Student: The target is PaaY, a phenylacetic acid degradation protein from Klebsiella pneumoniae: MPIYQIDGLTPVVPEESYVHPTAVLIGDVILGKGVYVGPNASLRGDFGRIVVKDGANIQDNCVMHGFPGQDTVVEEEGHIGHGAILHGCVIGRNALVGMSAVIIDGAVIGENSIVGASAFVKANAEMPANHLIIGSPAKADSHPERTGAGVEKTRYP

The starting design is a 64-residue minibinder: MSFYERIAKEAKEAGSSKGPHSERSDAYQALRVKYYERYKSSDDPEDKQGFMDYLADISKPEPV

Modelled complex:
């Protein structure tokens, strides 16, 4: 099992969570219950702390790392797609990070949001909840509201 | 005591201390913030090298 300690800190892997035998967990890594860590994922808590909360999943070939003072966090039920890179960011509850997305230091993805495949979310970006976040650099995809003025105008008797 | 020796000693004491994992992890991270900030702000080559030497050590962790 490629689980490593640093300075006496061993990754926390609850019995109810699964870590694939090819995944690498190092040092200050804290998994919640019901977490899945897929093949060849690298959760490296040798510098910044890595936190993956209950029910989240980390798909194959993902990389998680960060700086001291900026935990890399996947909140409850977060889904991190194949080959995504998370470095010093917070992924909100039930958010989905598309395959090969790159999300870096200080970025926050709001709950339930979807980061598109191959998106690049730049440092300190504050992405809203319940949005599609796409592009490089990524932006929240704001759906133009149906114009209230148009609806109001059409209601004019 | 060199900066390297201080980092290695204090980090080991924090990570290997008795108590709940959450408390050990918090103490450990606080030390990492302190050392990283000193590394970034210092003009002393010994500080720079000491931190880099410590990083080199932890880049080769032993399996559990």
């Amino acid at each position: 099992m490629p689980i490593y300690q640093i300075d006496g800190l061993t990754p926390v892997v609850p019995e109810e969570s699964y870590v694939h035998p090819t995944a690498v967990l190092i040092g200050d890594v804290i998994l919640g219950k019901g977490v899945y860590v897929g093949p060849n994922a690298s959760l490296r808590g040798d510098f910044g702390r890595i936190v993956v909360k209950d029910g989240a999943n980390i798909q194959d070939n993902c990389v998680m790392h960060g700086f001291p003072g900026q935990d890399t966090v996947v909140e409850e039920e977060g889904h991190i797609g194949h080959g995504a890179i998370l470095h010093g960011c917070v992924i909100g509850r039930n958010a989905l990070v598309g395959m090969s997305a790159v999300i870096i230091d200080g970025a926050v993805i709001g709950e339930n949001s979807i980061v598109g495949a191959s998106a690049f979310v730049k440092a300190n970006a504050e992405m809203p909840a319940n949005h599609l976040i796409i592009g490089s650099p990524a932006k929240a995809d704001s759906h133009p509201e149906r114009t209230g003025a148009g609806v109001e105008k059409t209601r004019y008797p | 005591m060199s900066f390297y020796e201080r980092i290695a000693k204090e980090a080991k004491e924090a990570g290997s201390s008795k108590g709940p994992h959450s408390e050990r992890s918090d103490a450990y991270q606080a030390l990492r913030v302190k050392y990283y900030e000193r590394y970034k702000s210092s003009d002393d080559p010994e500080d720079k090298q000491g931190f880099m030497d410590y990083l080199a050590d932890i880049s080769k962790p032993e399996p559990v």

How does it sit?

Tutor: Every structure and outcome here is predicted; none is measured. The binder's first helix meets target Asp7. Its second runs from target Leu9, past Asp28 and Arg49, to Phe47, Phe67 and Pro68. Its third also touches target Phe47, and its tail lies along target Ile3 to Ile6. Each variant is built on, and compared with, the best design so far, and only improvements are kept.

Student: Suppose Q29W+R32E+Y36V+L55E were present. Would predicted binding be poorer?

Tutor: Yes, far poorer, with no reliable placement. In the second helix, Gln29 hydrogen-bonded to target Asp28, Arg32 paired with target Asp7, and Tyr36 covered target Phe47, Phe67 and Pro68. Acids near target Asp7 and Phe47 plausibly clash with that chemistry, but no single mutation can be blamed.

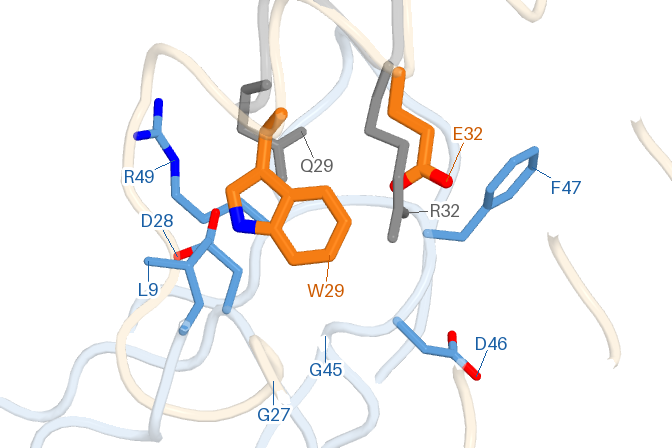
Q29W+R32E overlaid on the earlier pose near target Asp28, Phe47 and Arg49, with old side chains gray, new ones orange and target residues blue. Throughout, dashed lines are the polar contacts of just the one model drawn; some don't hold up in repeat predictions, and the text doesn't count them.

Student: Is A11M+L55M likely to hurt the interaction?

Tutor: No, it is expected to help, and both mutations are kept. Binder Met11 only grazes target Asp7, as alanine did, and Met55 replaces leucine against target Phe47. Flexible methionine may fit that ring better, though the contacts show no gain.

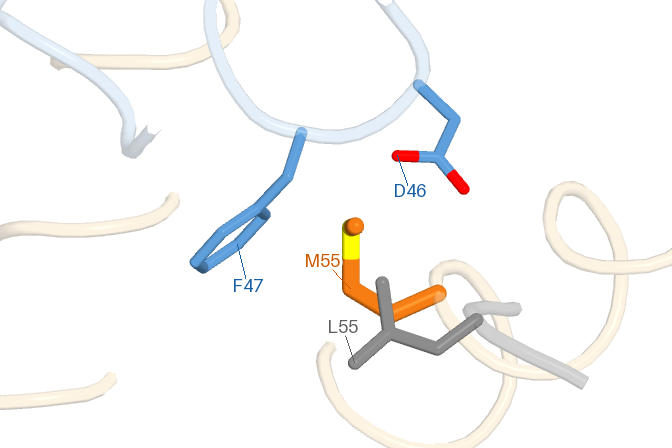
L55M beside target Asp46 and Phe47.

Student: How should K12T+E62S rank against the best design so far?

Tutor: Level in predicted binding. Threonine in the first helix gives up most of Lys12's contact with target Asp7. Ser62 in the tail keeps the hydrogen bond to target Gln5, which joins backbones and needs no particular side chain.

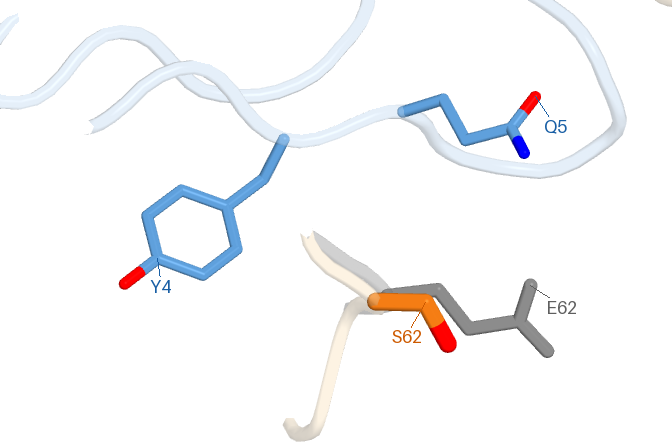
E62S beside target Tyr4 and Gln5.

Student: Is the binder worse after R24M+Y36F+F51L+Y54Q?

Tutor: Yes, far worse in the predictions, with no trustworthy pose. Binder Arg24 lay against target Leu9, Tyr36 and Phe51 against target Phe47, and Tyr54 hydrogen-bonded to target Asp7. Losing two aromatic rings from the third helix may contribute.

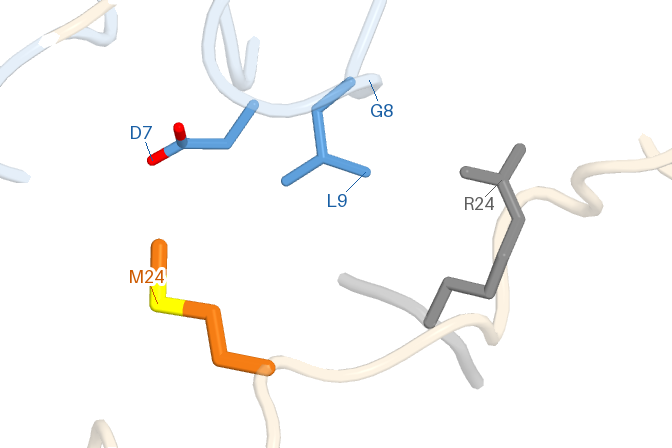
R24M overlaid on the earlier pose near target Asp7, Gly8 and Leu9.

Student: Could I7M+E10L+R32Q+S59H boost binding?

Tutor: Yes, a boost is predicted, and all four carry forward. Binder Gln32 bonds to the backbone of target Asp46 and Gly48, where arginine reached Asp46 and Phe47, and adds contact with Phe47. A shorter, neutral side chain may suit this loop. However, binder Met7 and Leu10 have no lasting target contact and His59 only brushes the surface, so the credit is unassigned.

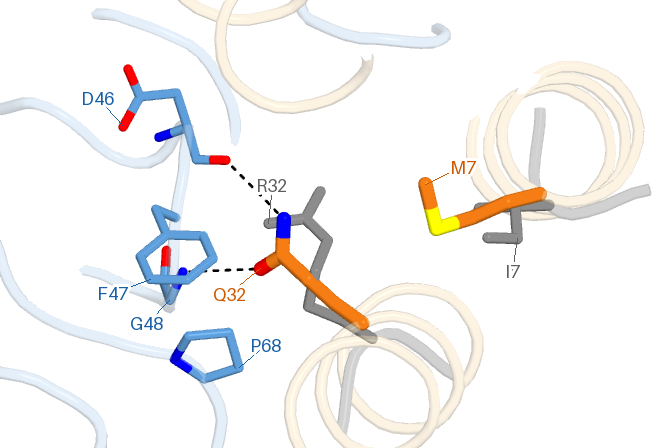
R32Q+I7M, with target Asp46, Phe47, Gly48 and Pro68.

Student: Does the binder bind better with Q32F+E62T?

Tutor: No, about the same is predicted. Binder Phe32 loses glutamine's hydrogen bonds but still rests on target Phe47 and Pro68, while Thr62 adds contact with target Gln5. Binder Tyr54 also regains a bond to target Asp7, so gains may offset losses.

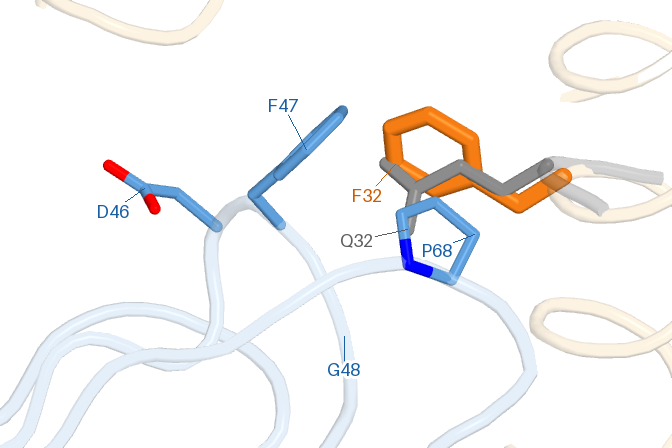
Q32F beside target Asp46, Phe47, Gly48 and Pro68.

Student: Suppose we had Y36F+F51Y+I58W+P63M. Would predicted binding suffer?

Tutor: Yes, greatly. Binder Phe36 and Met63 keep their predecessors' partners. In the third helix, Trp58 newly reaches target Phe47, while Tyr51 and the second helix's Gln32 largely lose it. Extra bulk may crowd that ring.

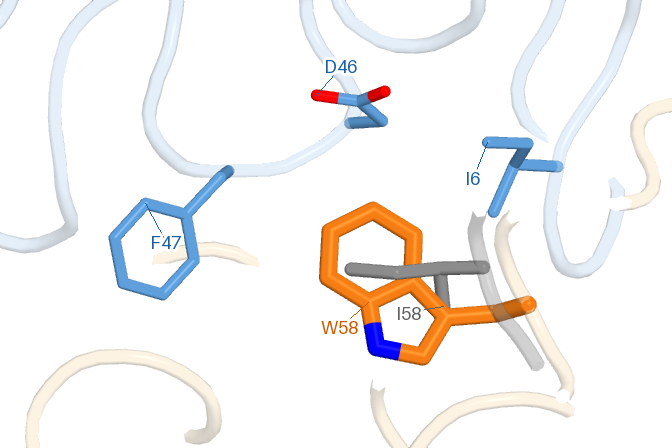
I58W beside target Ile6, Asp46 and Phe47.

Student: Would K12R+Y36D hurt the interaction?

Tutor: Yes, it is predicted to hurt badly, and no dependable pose emerges. Arginine preserves binder Lys12's charge near target Asp7. The likelier culprit is binder Asp36, a small charged group replacing a ring on the nonpolar patch of target Phe47, Phe67 and Pro68.

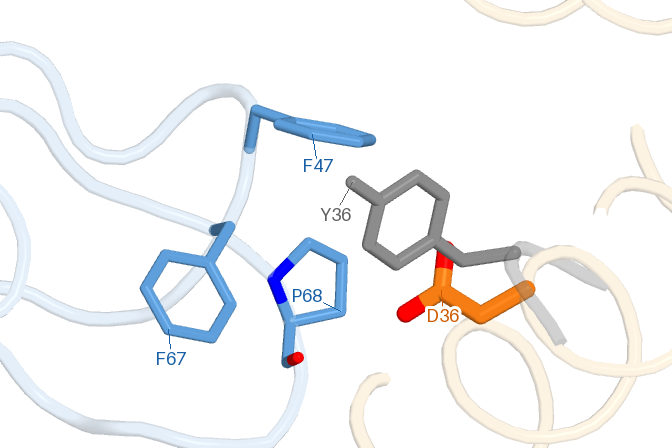
Y36D overlaid on the earlier pose near target Phe47, Phe67 and Pro68.

Student: Where does R24Y+D26N+Y36I+V64M rank?

Tutor: Far below in predicted binding, with its placement uncertain. Binder Arg24 bonded to target Gly8's backbone, Asp26 paired with target Arg49, Tyr36 covered the nonpolar patch, and Val64 nestled among target Ile3, Tyr4, Gln5 and Thr10. Any of these changes could matter.

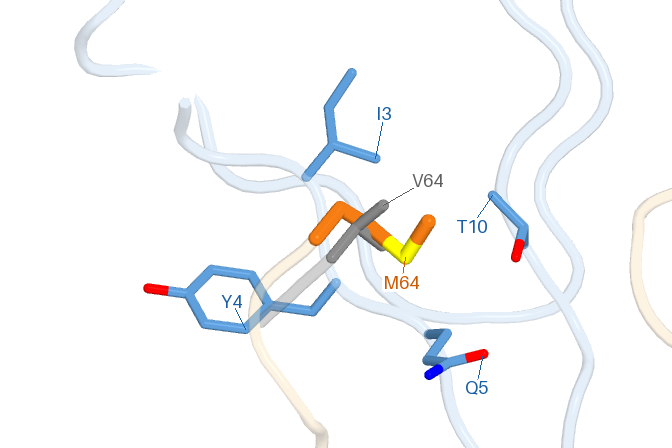
V64M with target Ile3, Tyr4, Gln5 and Thr10.

Student: Is the binder worse after Y36N+Y54F?

Tutor: Yes, it is predicted to bind far worse. Binder Asn36 keeps target Phe47 but loses Phe67 and Pro68, presumably being too short and polar to cover them. Binder Phe54 gains contact with target Phe47, while Gln29 loses its bond to target Asp28.

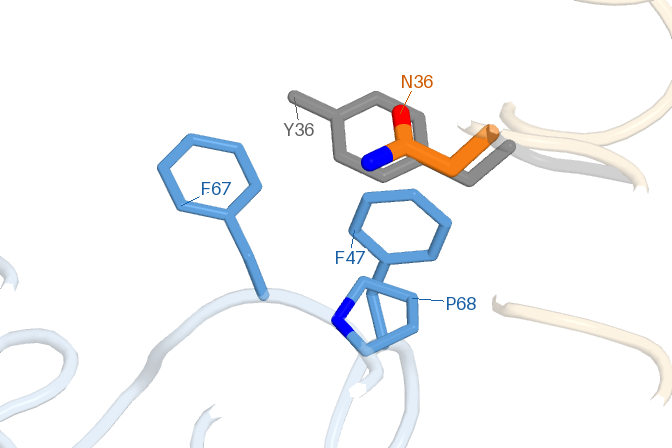
Y36N beside target Phe47, Phe67 and Pro68.

Student: Could M11A+E62K strengthen binding?

Tutor: No, the computed binding is weaker. Binder Ala11 still skims target Asp7, and Lys62 keeps the backbone bond to target Gln5. The contacts leave this unexplained; methionine may support the binder's fold, or lysine's charge may be unwelcome.

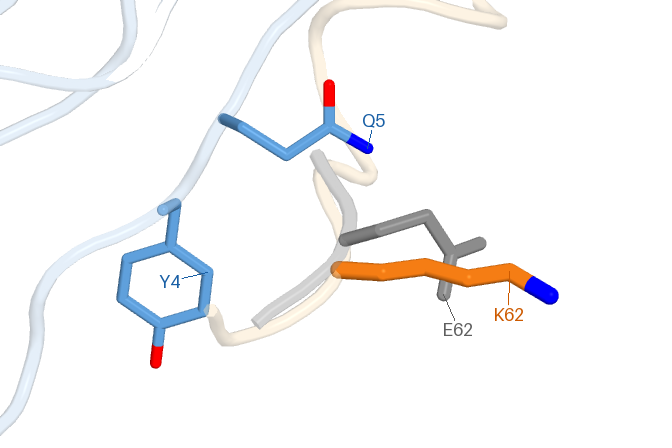
E62K beside target Tyr4 and Gln5.

Student: Is binding better with R24E+Q29M?

Tutor: No, the prediction is far worse, without a credible pose. Binder Glu24 cannot donate arginine's hydrogen bond to target Gly8 and brings negative charge toward target Asp7. Binder Met29 cannot replace glutamine's bond to target Asp28. Either could be responsible.

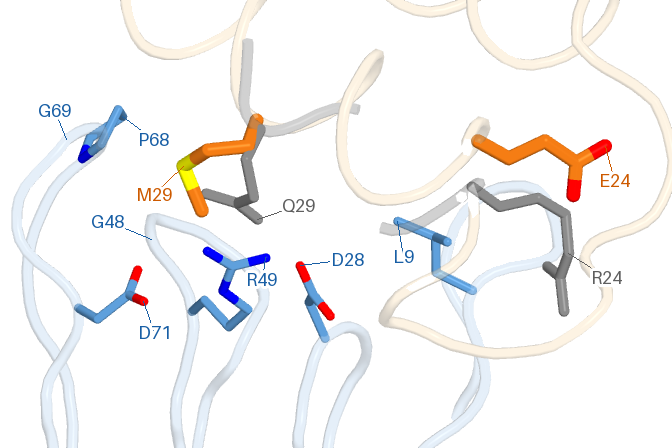
Q29M+R24E with target Leu9, Asp28, Gly48 and Arg49.

Student: Suppose Y4M+Y35L were present. Would this be a poorer binder?

Tutor: No, a better one is predicted, and both mutations stay. Neither position, in the first and second helices, touches the target consistently before or after. Binder Lys12 gains a salt bridge with target Asp7, so the effect may be indirect, through how the helices settle.

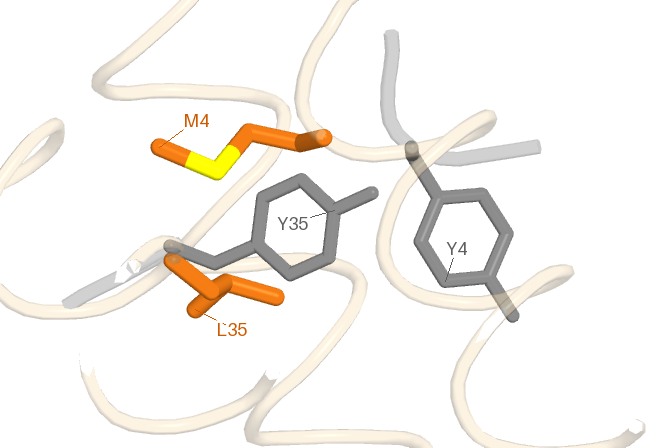
Y4M+Y35L, with no target residue near enough to draw.

Student: Is K12A+Y36K likely to hurt?

Tutor: Yes, a loss is expected. Binder Ala12 forfeits that salt bridge, and Ser16 loses a bond to target Asp7. Binder Lys36 loses target Phe67 but keeps Phe47 and Pro68, bonding to the latter's backbone. Its long carbon chain may partly stand in for the ring.

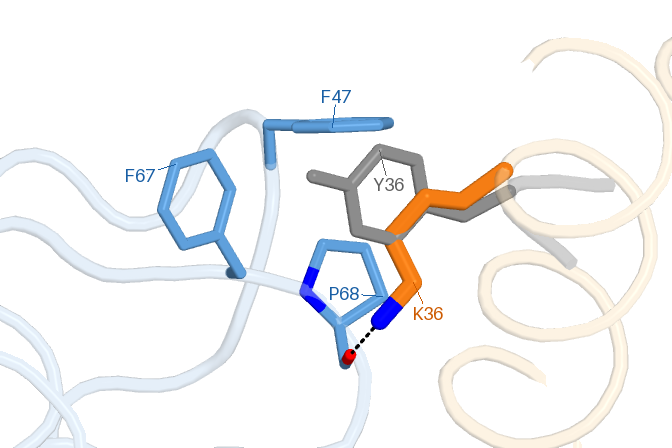
Y36K beside target Phe47, Phe67 and Pro68.

Student: How should Y28W+Y54T rank?

Tutor: Below the best design so far, by prediction. Binder Trp28 keeps tyrosine's contacts with target Asp7 and Leu9 and adds Asp46. Binder Thr54 leaves the interface, where tyrosine was marginal, and Ile58 loses target Phe47. The size changes may unsettle the third helix.

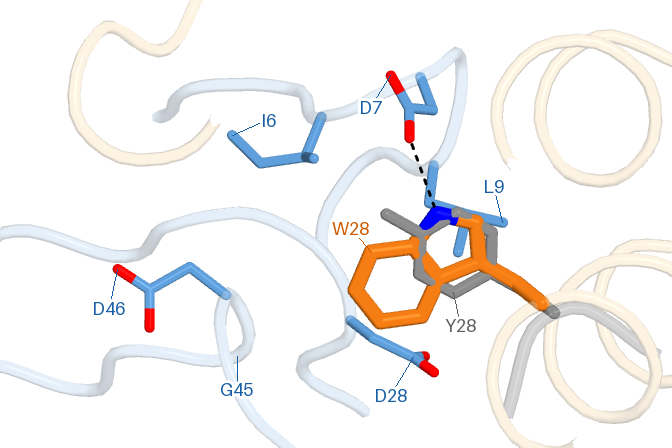
Y28W among target Ile6, Asp7, Leu9 and Asp46.

Student: Is the binder worse after K12Q+D26N+Q32L+V33I?

Tutor: Yes, much worse in the model. Binder Gln12 and Asn26 lose the salt bridges to target Asp7 and Arg49, though Asn26 retains a hydrogen bond. Binder Leu32 drops its bonds to the target backbone, and Ile33 adds target Gly69. Phenylalanine lost the same bonds at position 32 without an overall cost, so the missing charges seem likelier suspects.

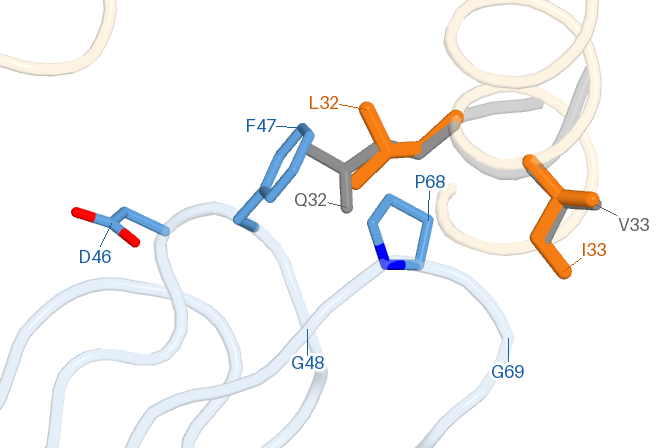
Q32L+V33I beside target Asp46, Phe47, Pro68 and Gly69.

Student: Could G15S+Q29R boost binding?

Tutor: No, predicted binding falls sharply. Binder Arg29 gains a salt bridge with target Asp28, and Ser15 bonds to target Asp7's backbone. But binder Lys12 and Ser16 lose their bonds to that aspartate, and binder Asp57 comes near its like charge. Replacing tiny glycine may displace the first helix.

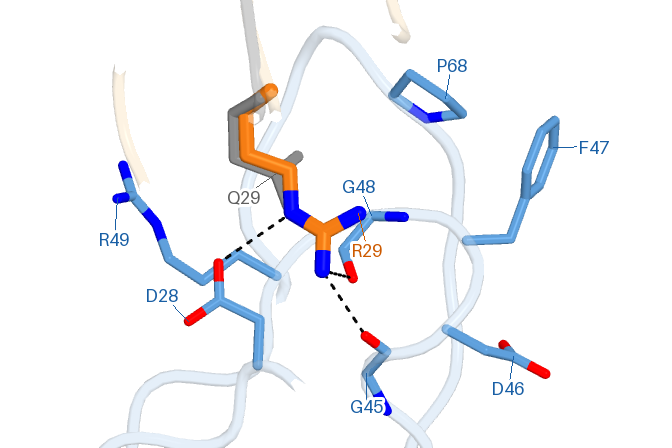
Q29R among target Asp28, Gly45, Gly48 and Arg49.

Student: Does the binder bind better with K12L+S25A+I58A+P63A?

Tutor: No, far worse is predicted. Binder Leu12 loses the salt bridge, Ala25 loses serine's bonds to target Asp28 and Arg49, and Ala58 no longer reaches target Ile6, Asp46 or Phe47. Binder Ala63 still touches target Tyr4, but Gln29 leaves its usual partners. The losses probably accumulate.

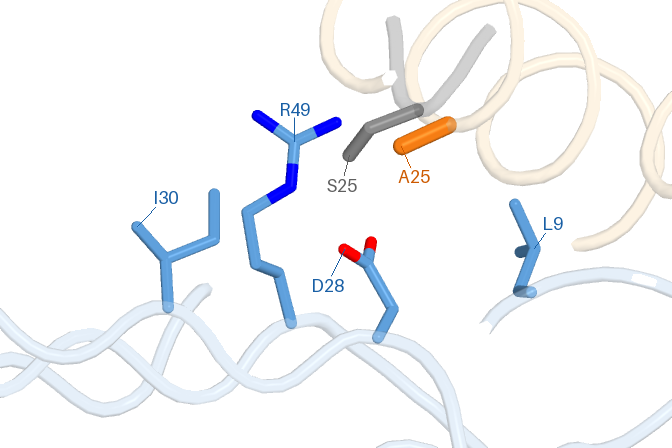
S25A beside target Leu9, Asp28, Ile30 and Arg49.

Student: Suppose Q32R+F51L were present. Would predicted binding be poorer?

Tutor: Yes, far poorer. Binder Arg32 still bonds to the target backbone, but Leu51 and Ile58 both lose target Phe47, and Lys12's salt bridge disappears. Since earlier designs accommodated arginine, losing the Phe51 ring is the stronger suspect.

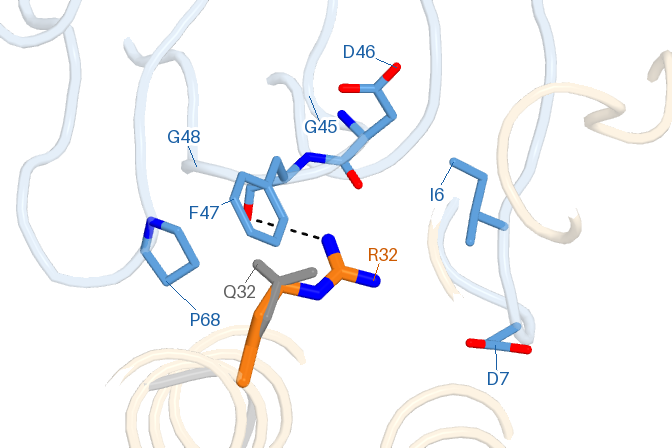
Q32R among target Asp7, Asp46, Phe47 and Pro68.

Student: Which design is best overall?

Tutor: The one carrying Y4M+I7M+E10L+A11M+R32Q+Y35L+L55M+S59H, predicted to bind far better than the start, with a confidently modelled interface: MSFMERMAKLMKEAGSSKGPHSERSDAYQALQVKLYERYKSSDDPEDKQGFMDYMADIHKPEPV

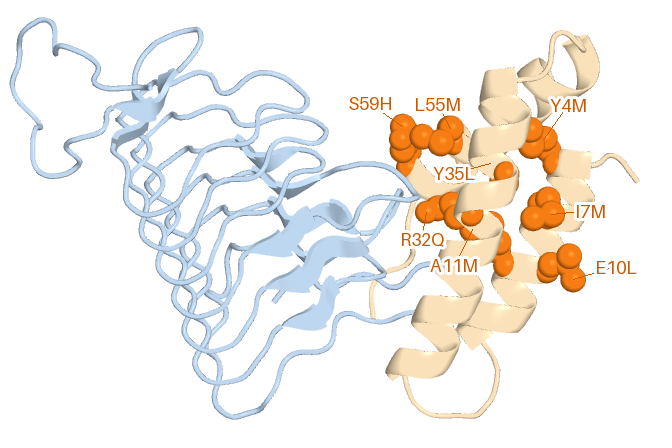
The final complex, with the target pale blue, the binder pale orange and side chains that differ from the start as orange spheres.

Student: What does this target want from a binder?

Tutor: The predictions favor nonpolar cover around target Phe47, from binder Tyr36, Phe51, Met55 and Ile58. Every variant replacing Tyr36 or Phe51 fared worse, although always alongside other mutations. Around target Asp28 and Arg49, they favor polar Ser25 and Gln29 and acidic Asp26. At target Asp7, they favor binder Lys12, Ser16 and Tyr28, with glycine leaving room at position 15.

Binder position 32 seems to accept glutamine or phenylalanine, and position 62 serine or threonine, as the tail bonds through its backbone. Positions away from the interface can matter too. The predictions argue against small or charged groups on the nonpolar patch, removing the salt bridges, and adding contacts at the expense of existing ones.